The surface that this minibinder covers on its target, a YceI family protein from Weeksellaceae, is made of a stretch of helix, a little strand and the neighbouring loops. It mixes hydrophobic side chains with polar and positively charged ones. Every structure and binding outcome described here is a computational prediction, not a measurement.

Target sequence: MKSLIVGLFFTFGSLLFGQNITLDKSHARLQFFVTHMTISTVDGKFNEFDVVLNNFDQNDITKSTITVVAQTNSIDTGIEARDNHLKSADFFDVAQYKTIEFKSTSLEKIIGNTYKLNGNLTMSGVTKPITLTLVYNGNSINSANNIKSYGFTIKGTINRSSYEIGKKIPESVIGNDIKILSNLEFTQNKKKK

Starting binder, 88 residues: MSVREVTEGVKIKITVKDENIKLISKPIVLRAIEDGGKLYVYYKAELEDKNGNKLPHKAIAAIDLKTGESEIVFIEEYLNKDVEVELL

Predicted structure:
């Protein structure tokens, strides 16, 4: 009985060290939402970003580390004139600040498949700790090659005034609380010998 | 307390200082919010370049109610270079 468990544990030993899984950019979005004039929502995304998920273990997600890097000049709200203004010194100042970066510090189970994702957000030259919500949505297997894909949702709220973004505009005009939503898919890496 | 939606009755004048661009419609105030001694006016207007191309313009202007000074603080359509806004 225990010797069979040791054999299975050796197999799981390779999986227990976690793995680095690769972002599937065709199934990845980095979105945000902000209140406009108190009556509507302006939504946008960053078209150029990467998410690195290291030490992933589907049996214990809390071991994972998460790093997000988004290119500020890739901001896309669907209107060119607005995007150009958001890139200016009035907002993201992409000439000075090329990236938005998040680096996780801990991932803690809340309930079920929902986790507390703590980390440091650097935006517009300001670094502050934030807490986000991560949902592990599960996995799927490509039957043709047995490669797994893993789904995640990251969401939360970032306060733009803490990063001095759009200082000229009060929250009654453009909301201070920026809702974020990232729907992400990662693919299991092939092992090399 | 100082934050109020005040759209009704707000009228603005737009001056375009770029000689290659002209205002071809009266501006329409879509929404206005008074906050902290300033009036934030969300508006649209139709501009036209020297070739007759229509340039729909939409922005938020901040107007200091004490001094009358204004600034475009958010651009939603067409670049607002050389556009000035006055409260009437």
């Amino acid at each position: 009985m225990k010797s069979l468990i040791v054999g299975l544990f050796f197999t799981f030993g390779s999986l227990l060290f976690g793995q680095n899984i690769t972002l599937d950019k065709s199934h990845a979005r980095l979105q945000f939402f902000v209140t406009h004039m108190t009556i509507s929502t302006v939504d946008g995304k960053f078209n150029e970003f990467d998410v690195v998920l290291n030490n992933f273990d589907q049996n214990d997600i809390t071991k994972s580390t998460i790093t997000v890097v988004a290119q500020t000049n890739s901001i896309d709200t669907g209107i060119e004139a607005r995007d150009n203004h958001l890139k200016s010194a009035d907002f993201f100042d992409v000439a000075q600040y090329k990236t938005i970066e998040f680096k996780s510090t801990s991932l803690e189970k809340i309930i079920g498949n929902t986790y507390k994702l703590n980390g440091n957000l650097t935006m517009s030259g300001v670094t502050k700790p934030i807490t986000l919500t991560l949902v592990y949505n599960g996995n799927s297997i490509n039957s043709a090659n047995n490669i797994k894909s893993y789904g995640f949702t990251i969401k939360g709220t970032i306060n733009r005034s803490s990063y001095e973004i759009g200082k000229k505009i009060p929250e009654s005009v453009i909301g201070n609380d920026i809702k974020i939503l990232s729907n992400l898919e990662f693919t299991q890496n092939k092992k090399k010998k | 307390m100082s934050v109020r939606e005040v759209t009704e009755g707000v009228k603005i004048k737009i001056t375009v200082k770029d000689e290659n661009i002209k205002l071809i419609s009266k501006p329409i105030v879509l929404r206005a919010i008074e906050d902290g001694g300033k009036l934030y006016v969300y508006y649209k207007a139709e501009l036209e370049d020297k070739n007759g191309n229509k340039l729909p313009h939409k922005a938020i202007a901040a107007i200091d109610l004490k001094t009358g000074e204004s600034e475009i603080v958010f651009i939603e359509e067409y670049l607002n270079k050389d556009v000035e806004v006055e409260l009437l």

The binder meets the target mainly through its strands. The second and third face the target loops around Met37 and Pro170, while the fifth runs from target Lys168 to the helix carrying Arg82 and His85. Each trial modifies the working design, the best so far, which at first is the starting binder.

Trial 1 makes the replacements A32F, Y40M and E71Q. Binder Ala32 has no steady partner, Tyr40 rests on target Pro170 and Val173, and binder Glu71 forms a salt bridge with target Lys168. The computed call: far worse. The variant cannot be placed reliably on the target. Losing the ring or the charge pair could be responsible, as could the added bulk at position 32.

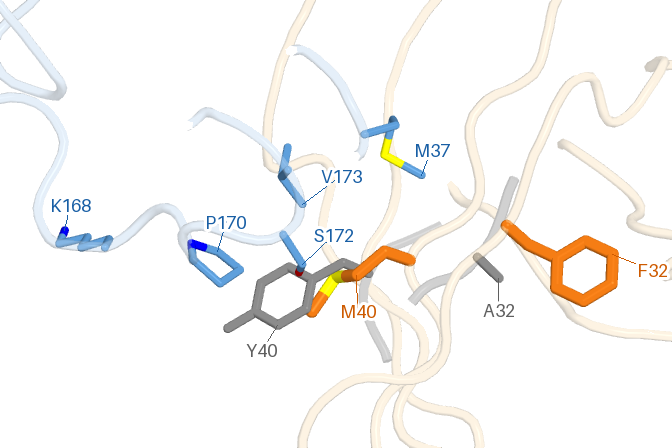
Y40M and A32F near target Met37, Lys168, Pro170 and Val173, with old side chains gray, new ones orange and target residues blue. The close-ups each come from a single predicted structure, whose polar contacts are dashed; the text goes by what most predictions agree on, which may be fewer bonds.

Trial 2 combines I75V and E77D. Binder Ile75 touches target Ala81 and His85, with a backbone hydrogen bond to the latter, while binder Glu77 grazes Ala81. In terms of predicted binding, the pair is neither a clear gain nor a loss, and the working design stays. Val75 keeps the same contacts, and Asp77 brushes target Ile79 and Ala81. Both replacements shorten a side chain while preserving its character, which probably explains the tolerance.

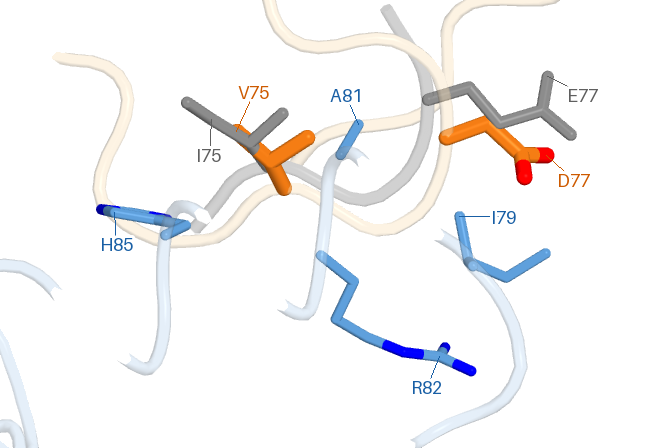
I75V and E77D beside target Ile79, Ala81, Arg82 and His85.

Trial 3 alters a binder loop with E76F, E77K and Y78T. Glu76 hydrogen-bonds to target His36 and forms a salt bridge with Arg82, while the other two skim target Ala81. With these replacements, the binder is predicted to bind less tightly. Phe76 lies against target His36 and Val42, and Lys77 and Thr78 stay peripheral. The backbone of binder Ile75 switches its hydrogen bond from target His85 to Arg82, and some packing on target Lys168 and Ile169 disappears, suggesting that the new loop displaces the fifth strand.

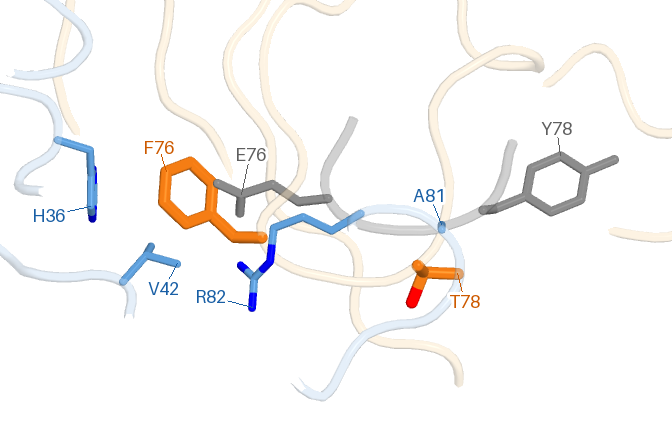
E76F and Y78T with target His36, Val42, Ala81 and Arg82.

Trial 4 pairs R31V with Y40M. Binder Arg31 hydrogen-bonds to target Thr38 and the Met37 backbone, and lies along Met37 and Ile39. Binder Tyr40 covers target Pro170 and Val173. Entry note: this variant is expected to bind much less tightly than the working design. No dependable complex emerges. Y40M is shared with trial 1, which casts suspicion on losing the ring, though neither trial isolates it.

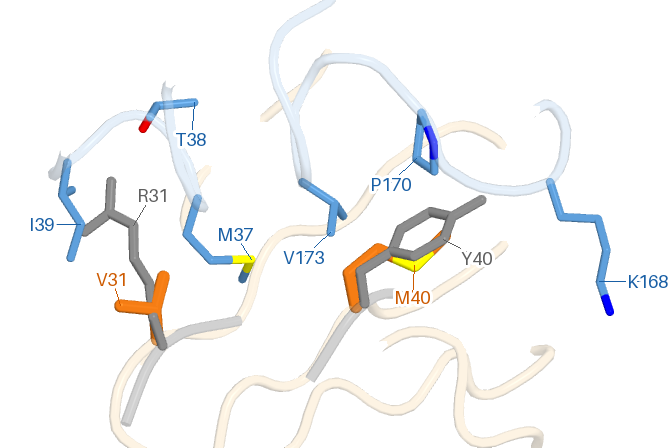
Y40M and R31V with target Met37, Thr38, Ile39, Pro170 and Val173.

Trial 5 makes I75V, E76L and L79F. Binder Ile75 sits on target Ala81 and His85, binder Glu76 engages target His36 and Arg82, and binder Leu79 just reaches Ala81. There is reason to expect that this set makes binding stronger, and it becomes the working design. Val75 retains the backbone bond to His85, Leu76 leans on His36, and Phe79 remains marginal. The salt bridge to Arg82 thus seems dispensable. Leucine may suit the face of the histidine ring, but no single replacement can take the credit.

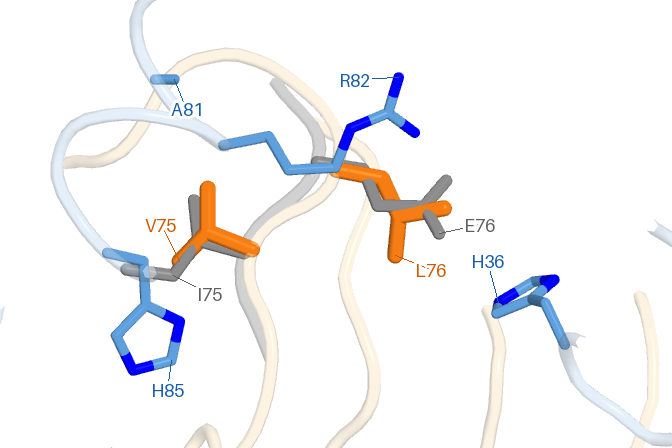
I75V and E76L beside target His36, Ala81, Arg82 and His85.

Trial 6 introduces Y40K, I72D and V75Y. Binder Tyr40 contacts target Pro170 and Val173, binder Val75 contacts target Ala81 and His85, and binder Ile72 has no lasting partner. Compared with the working design, these replacements produce far looser predicted binding. The binder finds no convincing position. Lysine probably substitutes poorly for a ring on a nonpolar patch, tyrosine may crowd the helix, and aspartate generally sits poorly in strands.

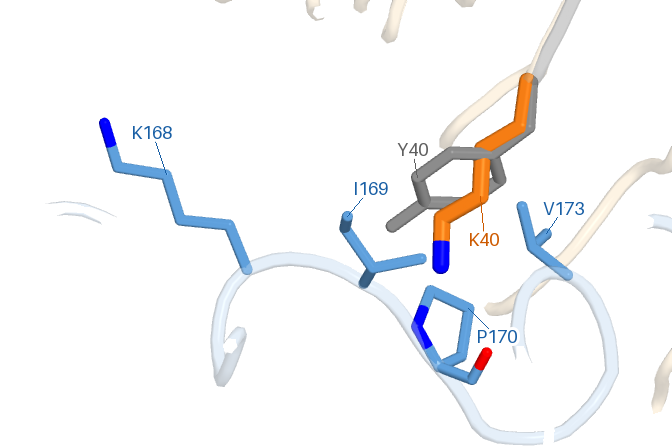
Y40K, laid onto the earlier design's pose, near target Lys168, Ile169, Pro170 and Val173.

Trial 7 tests V73D, V75E and L76F. Of the old side chains, Val73 touches target Ile169, Val75 the target helix, and Leu76 target His36. The predicted call: far worse. The bound arrangement is too uncertain to yield contacts. A plausible cause is the cost of stripping water from carboxylates placed where valines meet the target.

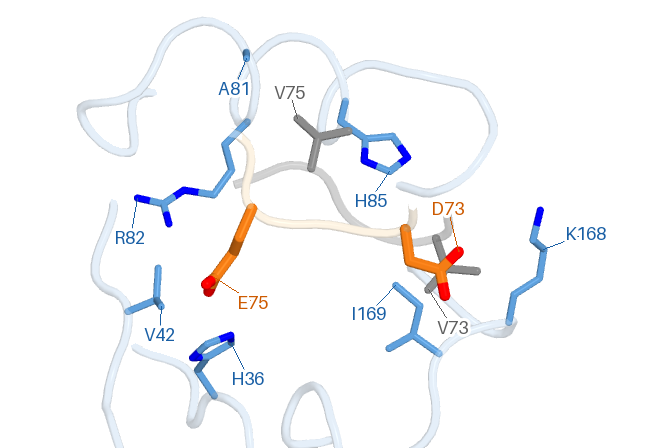
V75E and V73D with target Ala81, Arg82, His85, Lys168 and Ile169.

Trial 8 joins I33N to L76D. Binder Ile33 lies against target Met37 and Ser172, and binder Leu76 against target His36. In terms of modelled binding, this is a large step backward from the working design. Again no reliable placement results. Both replacements remove hydrophobic surface, which may be the cause. Negative charge at position 76 is unlikely to be the whole explanation, since the starting binder docks with glutamate there.

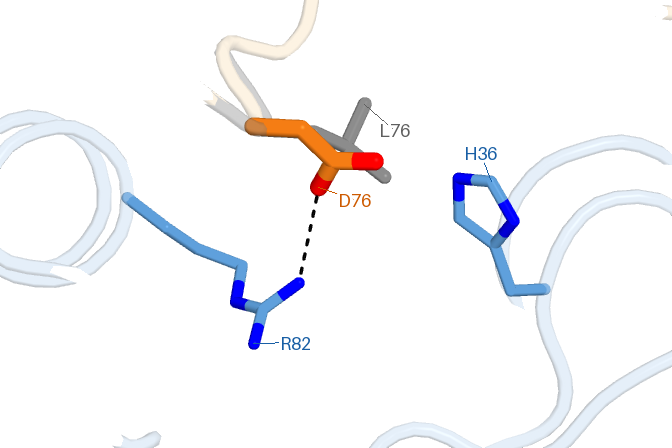
L76D beside target His36 and Arg82.

Trial 9 makes R31V, V75L and E77Q. Binder Arg31 holds the target's Met37 loop, binder Val75 meets target Ala81 and His85, and binder Glu77 now rests on target Ile79. With these replacements, the binder appears in the prediction to bind less tightly. Val31 still touches Met37 but lacks arginine's hydrogen bonds and its reach to target Ile39. Leu75 keeps His85 and loses Ala81, while Gln77 stays on Ile79. The losses at positions 31 and 75 are the likelier causes.

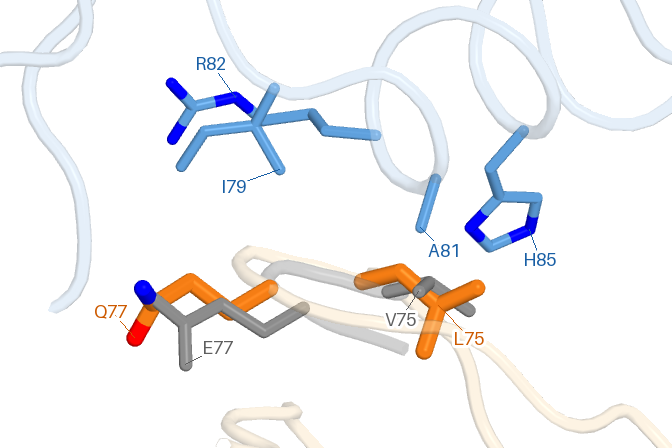
V75L and E77Q with target Ile79, Ala81, Arg82 and His85.

Trial 10 combines R31K, D35T and L76R. Binder Arg31 spans target Met37 to Ile39, binder Asp35 touches target Pro170 and hydrogen-bonds to Ser172, and binder Leu76 meets target His36. Entry note: this variant is computed to bind far less tightly than the working design. Lys31 preserves the hydrogen bonds but misses Ile39, Thr35 loses the bond to Ser172, and Arg76 lands close to target Arg82. The backbone bond from binder Val75 to target His85 also goes. Repulsion between the arginines plausibly adds to the cost of the lost bonds.

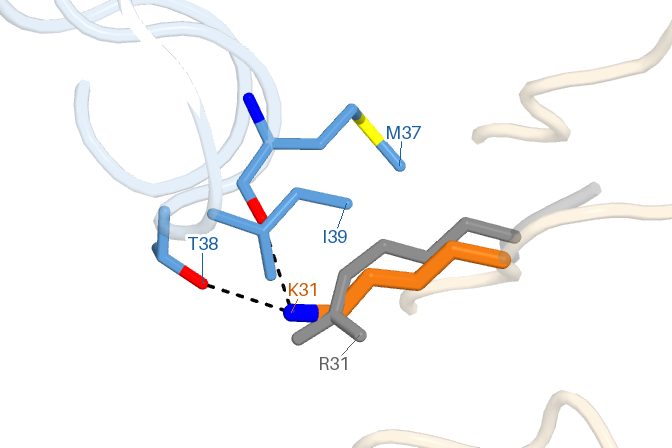
R31K beside target Met37, Thr38 and Ile39.

Trial 11 introduces V3Y, K26E and E77D, all in binder loops. Val3 touches target Ser172, Lys26 makes no steady contact, and Glu77 rests on target Ile79. There is reason to expect stronger binding from this set, and all three enter the working design. Tyr3 reaches target Thr38 as well as Ser172, Glu26 remains unengaged, and Asp77 only brushes the target. The larger ring is a plausible contributor, though the change in charge at position 26 could also matter.

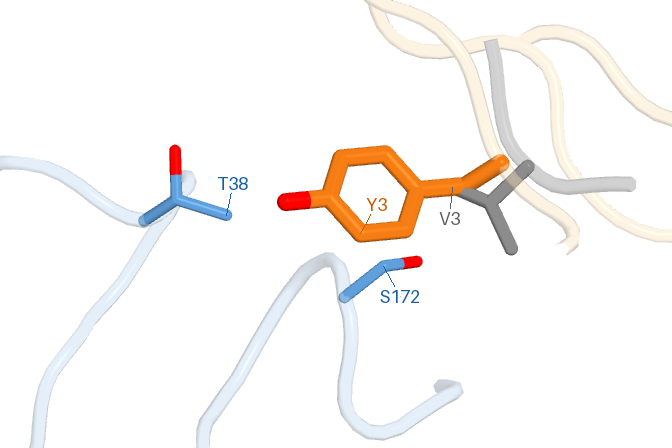
V3Y with target Thr38 and Ser172.

Trial 12 tests R31Y, Y42N and F74W. Binder Arg31 bonds to the target's Met37 loop, binder Tyr42 covers target His36 and Met37, and binder Phe74 nestles among target Arg82, Leu86, Phe91 and Ile174. Compared with the working design, these replacements produce much looser modelled binding. Tyr31 packs without hydrogen bonds, and Asn42 hardly reaches its partners. Trp74 gives up Leu86 and spreads onto target His36 and Val42. Tryptophan may be too large to seat as phenylalanine does, although the losses at position 31 may matter as much.

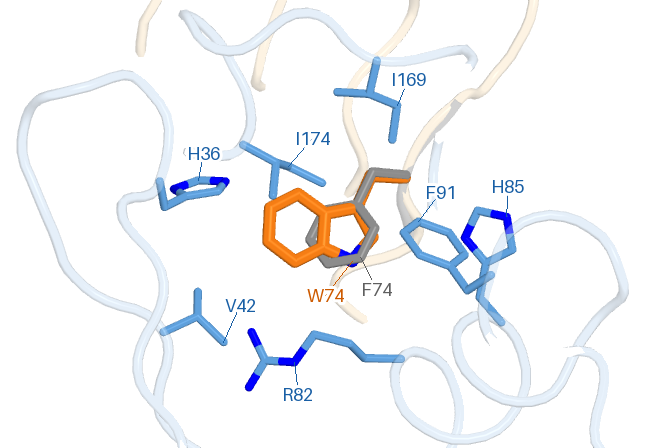
F74W among target His36, Val42, Arg82, Phe91 and Ile174.

Trial 13 makes D35I, V75A and L76Q. Binder Asp35 engages target Pro170 and Ser172, binder Val75 target Ala81 and His85, and binder Leu76 target His36. The computed call: far worse. Ile35 keeps only Pro170, Ala75 keeps only His85, and binder Ile33 slips off Ser172. Gln76 gains hydrogen bonds to target His36 and Arg82, which apparently cannot offset the rest. As in trial 10, the decline accompanies the loss of the bond to Ser172.

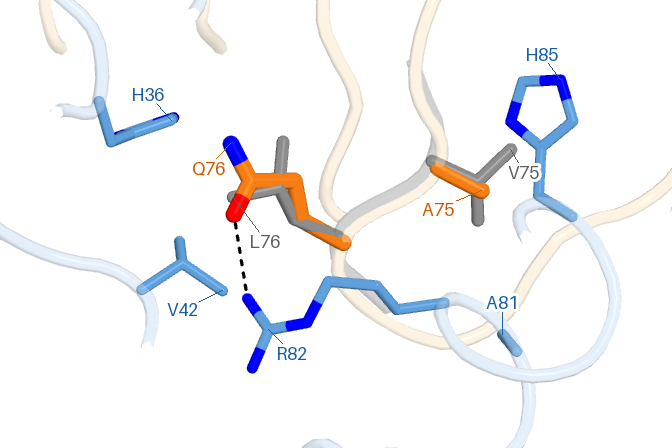
V75A and L76Q with target His36, Ala81, Arg82 and His85.

Trial 14 pairs Y40W with D77L. Binder Tyr40 sits on target Pro170 and Val173, and binder Asp77 grazes target Ile79 and Ala81. In terms of predicted binding, the pair is a step backward from the working design. Trp40 adds target Ile169 to its partners and Leu77 settles on Ile79, but binder Glu71 no longer packs against target Lys168. The larger ring may disturb that neighbouring pair, so extra hydrophobic contact need not mean a better fit.

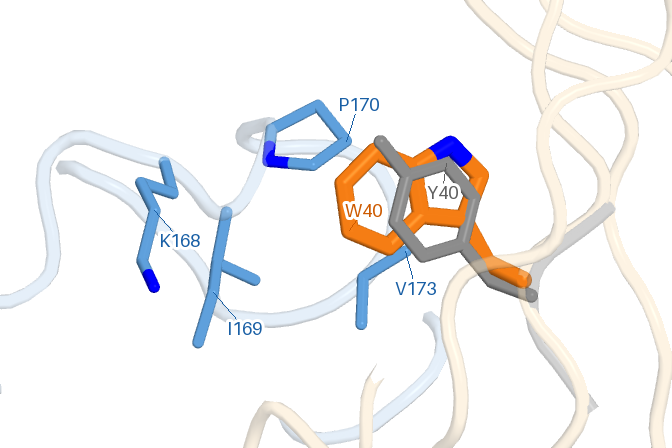
Y40W beside target Lys168, Ile169, Pro170 and Val173.

Trial 15 combines Y42T and N80P. Binder Tyr42, on the third strand, lies against target His36 and Met37, while binder Asn80, in a loop, has no steady partner. With these replacements, the binder is predicted to bind more tightly, and both join the working design. Neither new residue keeps a contact with the target. Elsewhere, binder Ile33, Ile60 and Val73 gain target Val173, Ile174 and Lys168, respectively, while binder Arg31, Ile60 and Leu76 lose target Thr38, Met37 and His36. The smaller threonine may let the sheet settle toward the target's Pro170 loop, or proline may stiffen the binder's own loop.

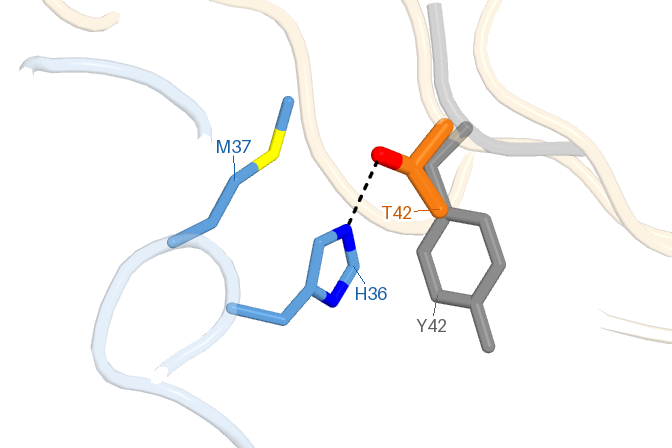
Y42T with target His36 and Met37.

Trial 16 introduces Y3F, E71V and F74P. Binder Tyr3 now touches only target Ser172, binder Glu71 pairs with target Lys168, and binder Phe74 sits among target Arg82, Leu86, Phe91, Ile169 and Ile174. Entry note: this variant is expected to bind far less tightly than the working design. No trustworthy complex is obtained. Proline removes a well-enclosed ring and tends to break strands, making it the leading suspect, though the salt bridge is removed too.

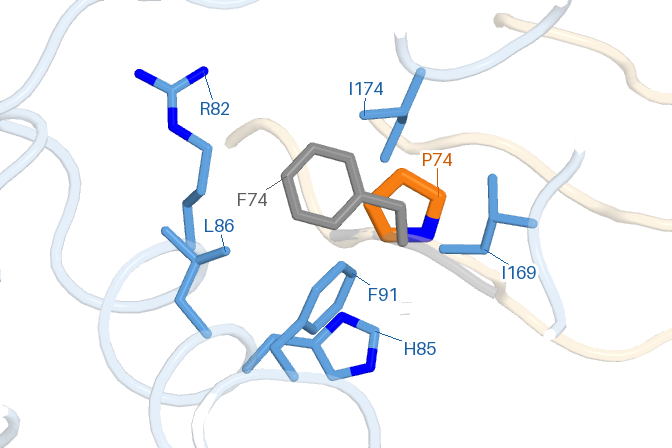
F74P among target Arg82, Leu86, Phe91, Ile169 and Ile174.

The best design overall comes from trial 15 and carries V3Y, K26E, Y42T, I75V, E76L, E77D, L79F and N80P. Its predicted binding is far better than that of the starting binder, and its interface is modelled with confidence.

Final sequence: MSYREVTEGVKIKITVKDENIKLISEPIVLRAIEDGGKLYVTYKAELEDKNGNKLPHKAIAAIDLKTGESEIVFVLDYFPKDVEVELL

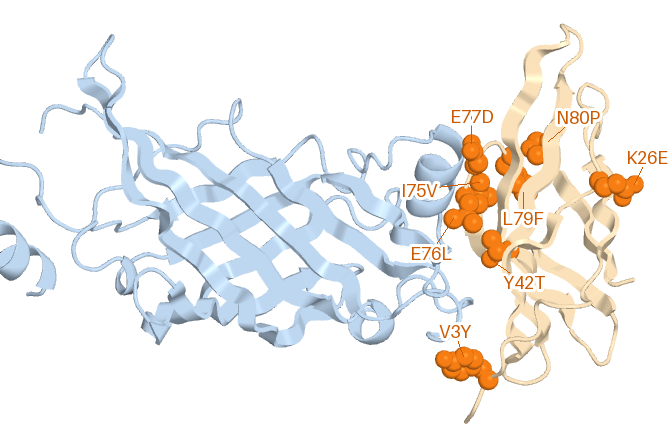
The whole final complex, with the target pale blue, the binder pale orange and side chains that differ from the start as orange spheres.

Because the replacements come in groups, preferences at single positions remain inferences. The predictions favor a hydrophobic centre, with binder Phe74 between the target helix and Ile174, and binder Tyr40, Ile33, Ile60 and Val73 against the target's Pro170 loop. Binder position 75 suits valine or isoleucine, which touch target Ala81 while the backbone bonds to His85.

Around this centre, they favor binder Arg31 bonding to the target Met37 backbone, binder Asp35 to target Ser172, and binder Glu71 pairing with target Lys168. Tyrosine at binder position 3, threonine at 42 and leucine at 76 accompany predicted gains. The predictions argue against charges on the hydrophobic strand positions, tryptophan at 40 or 74, proline in the fifth strand, and a positive side chain next to target Arg82.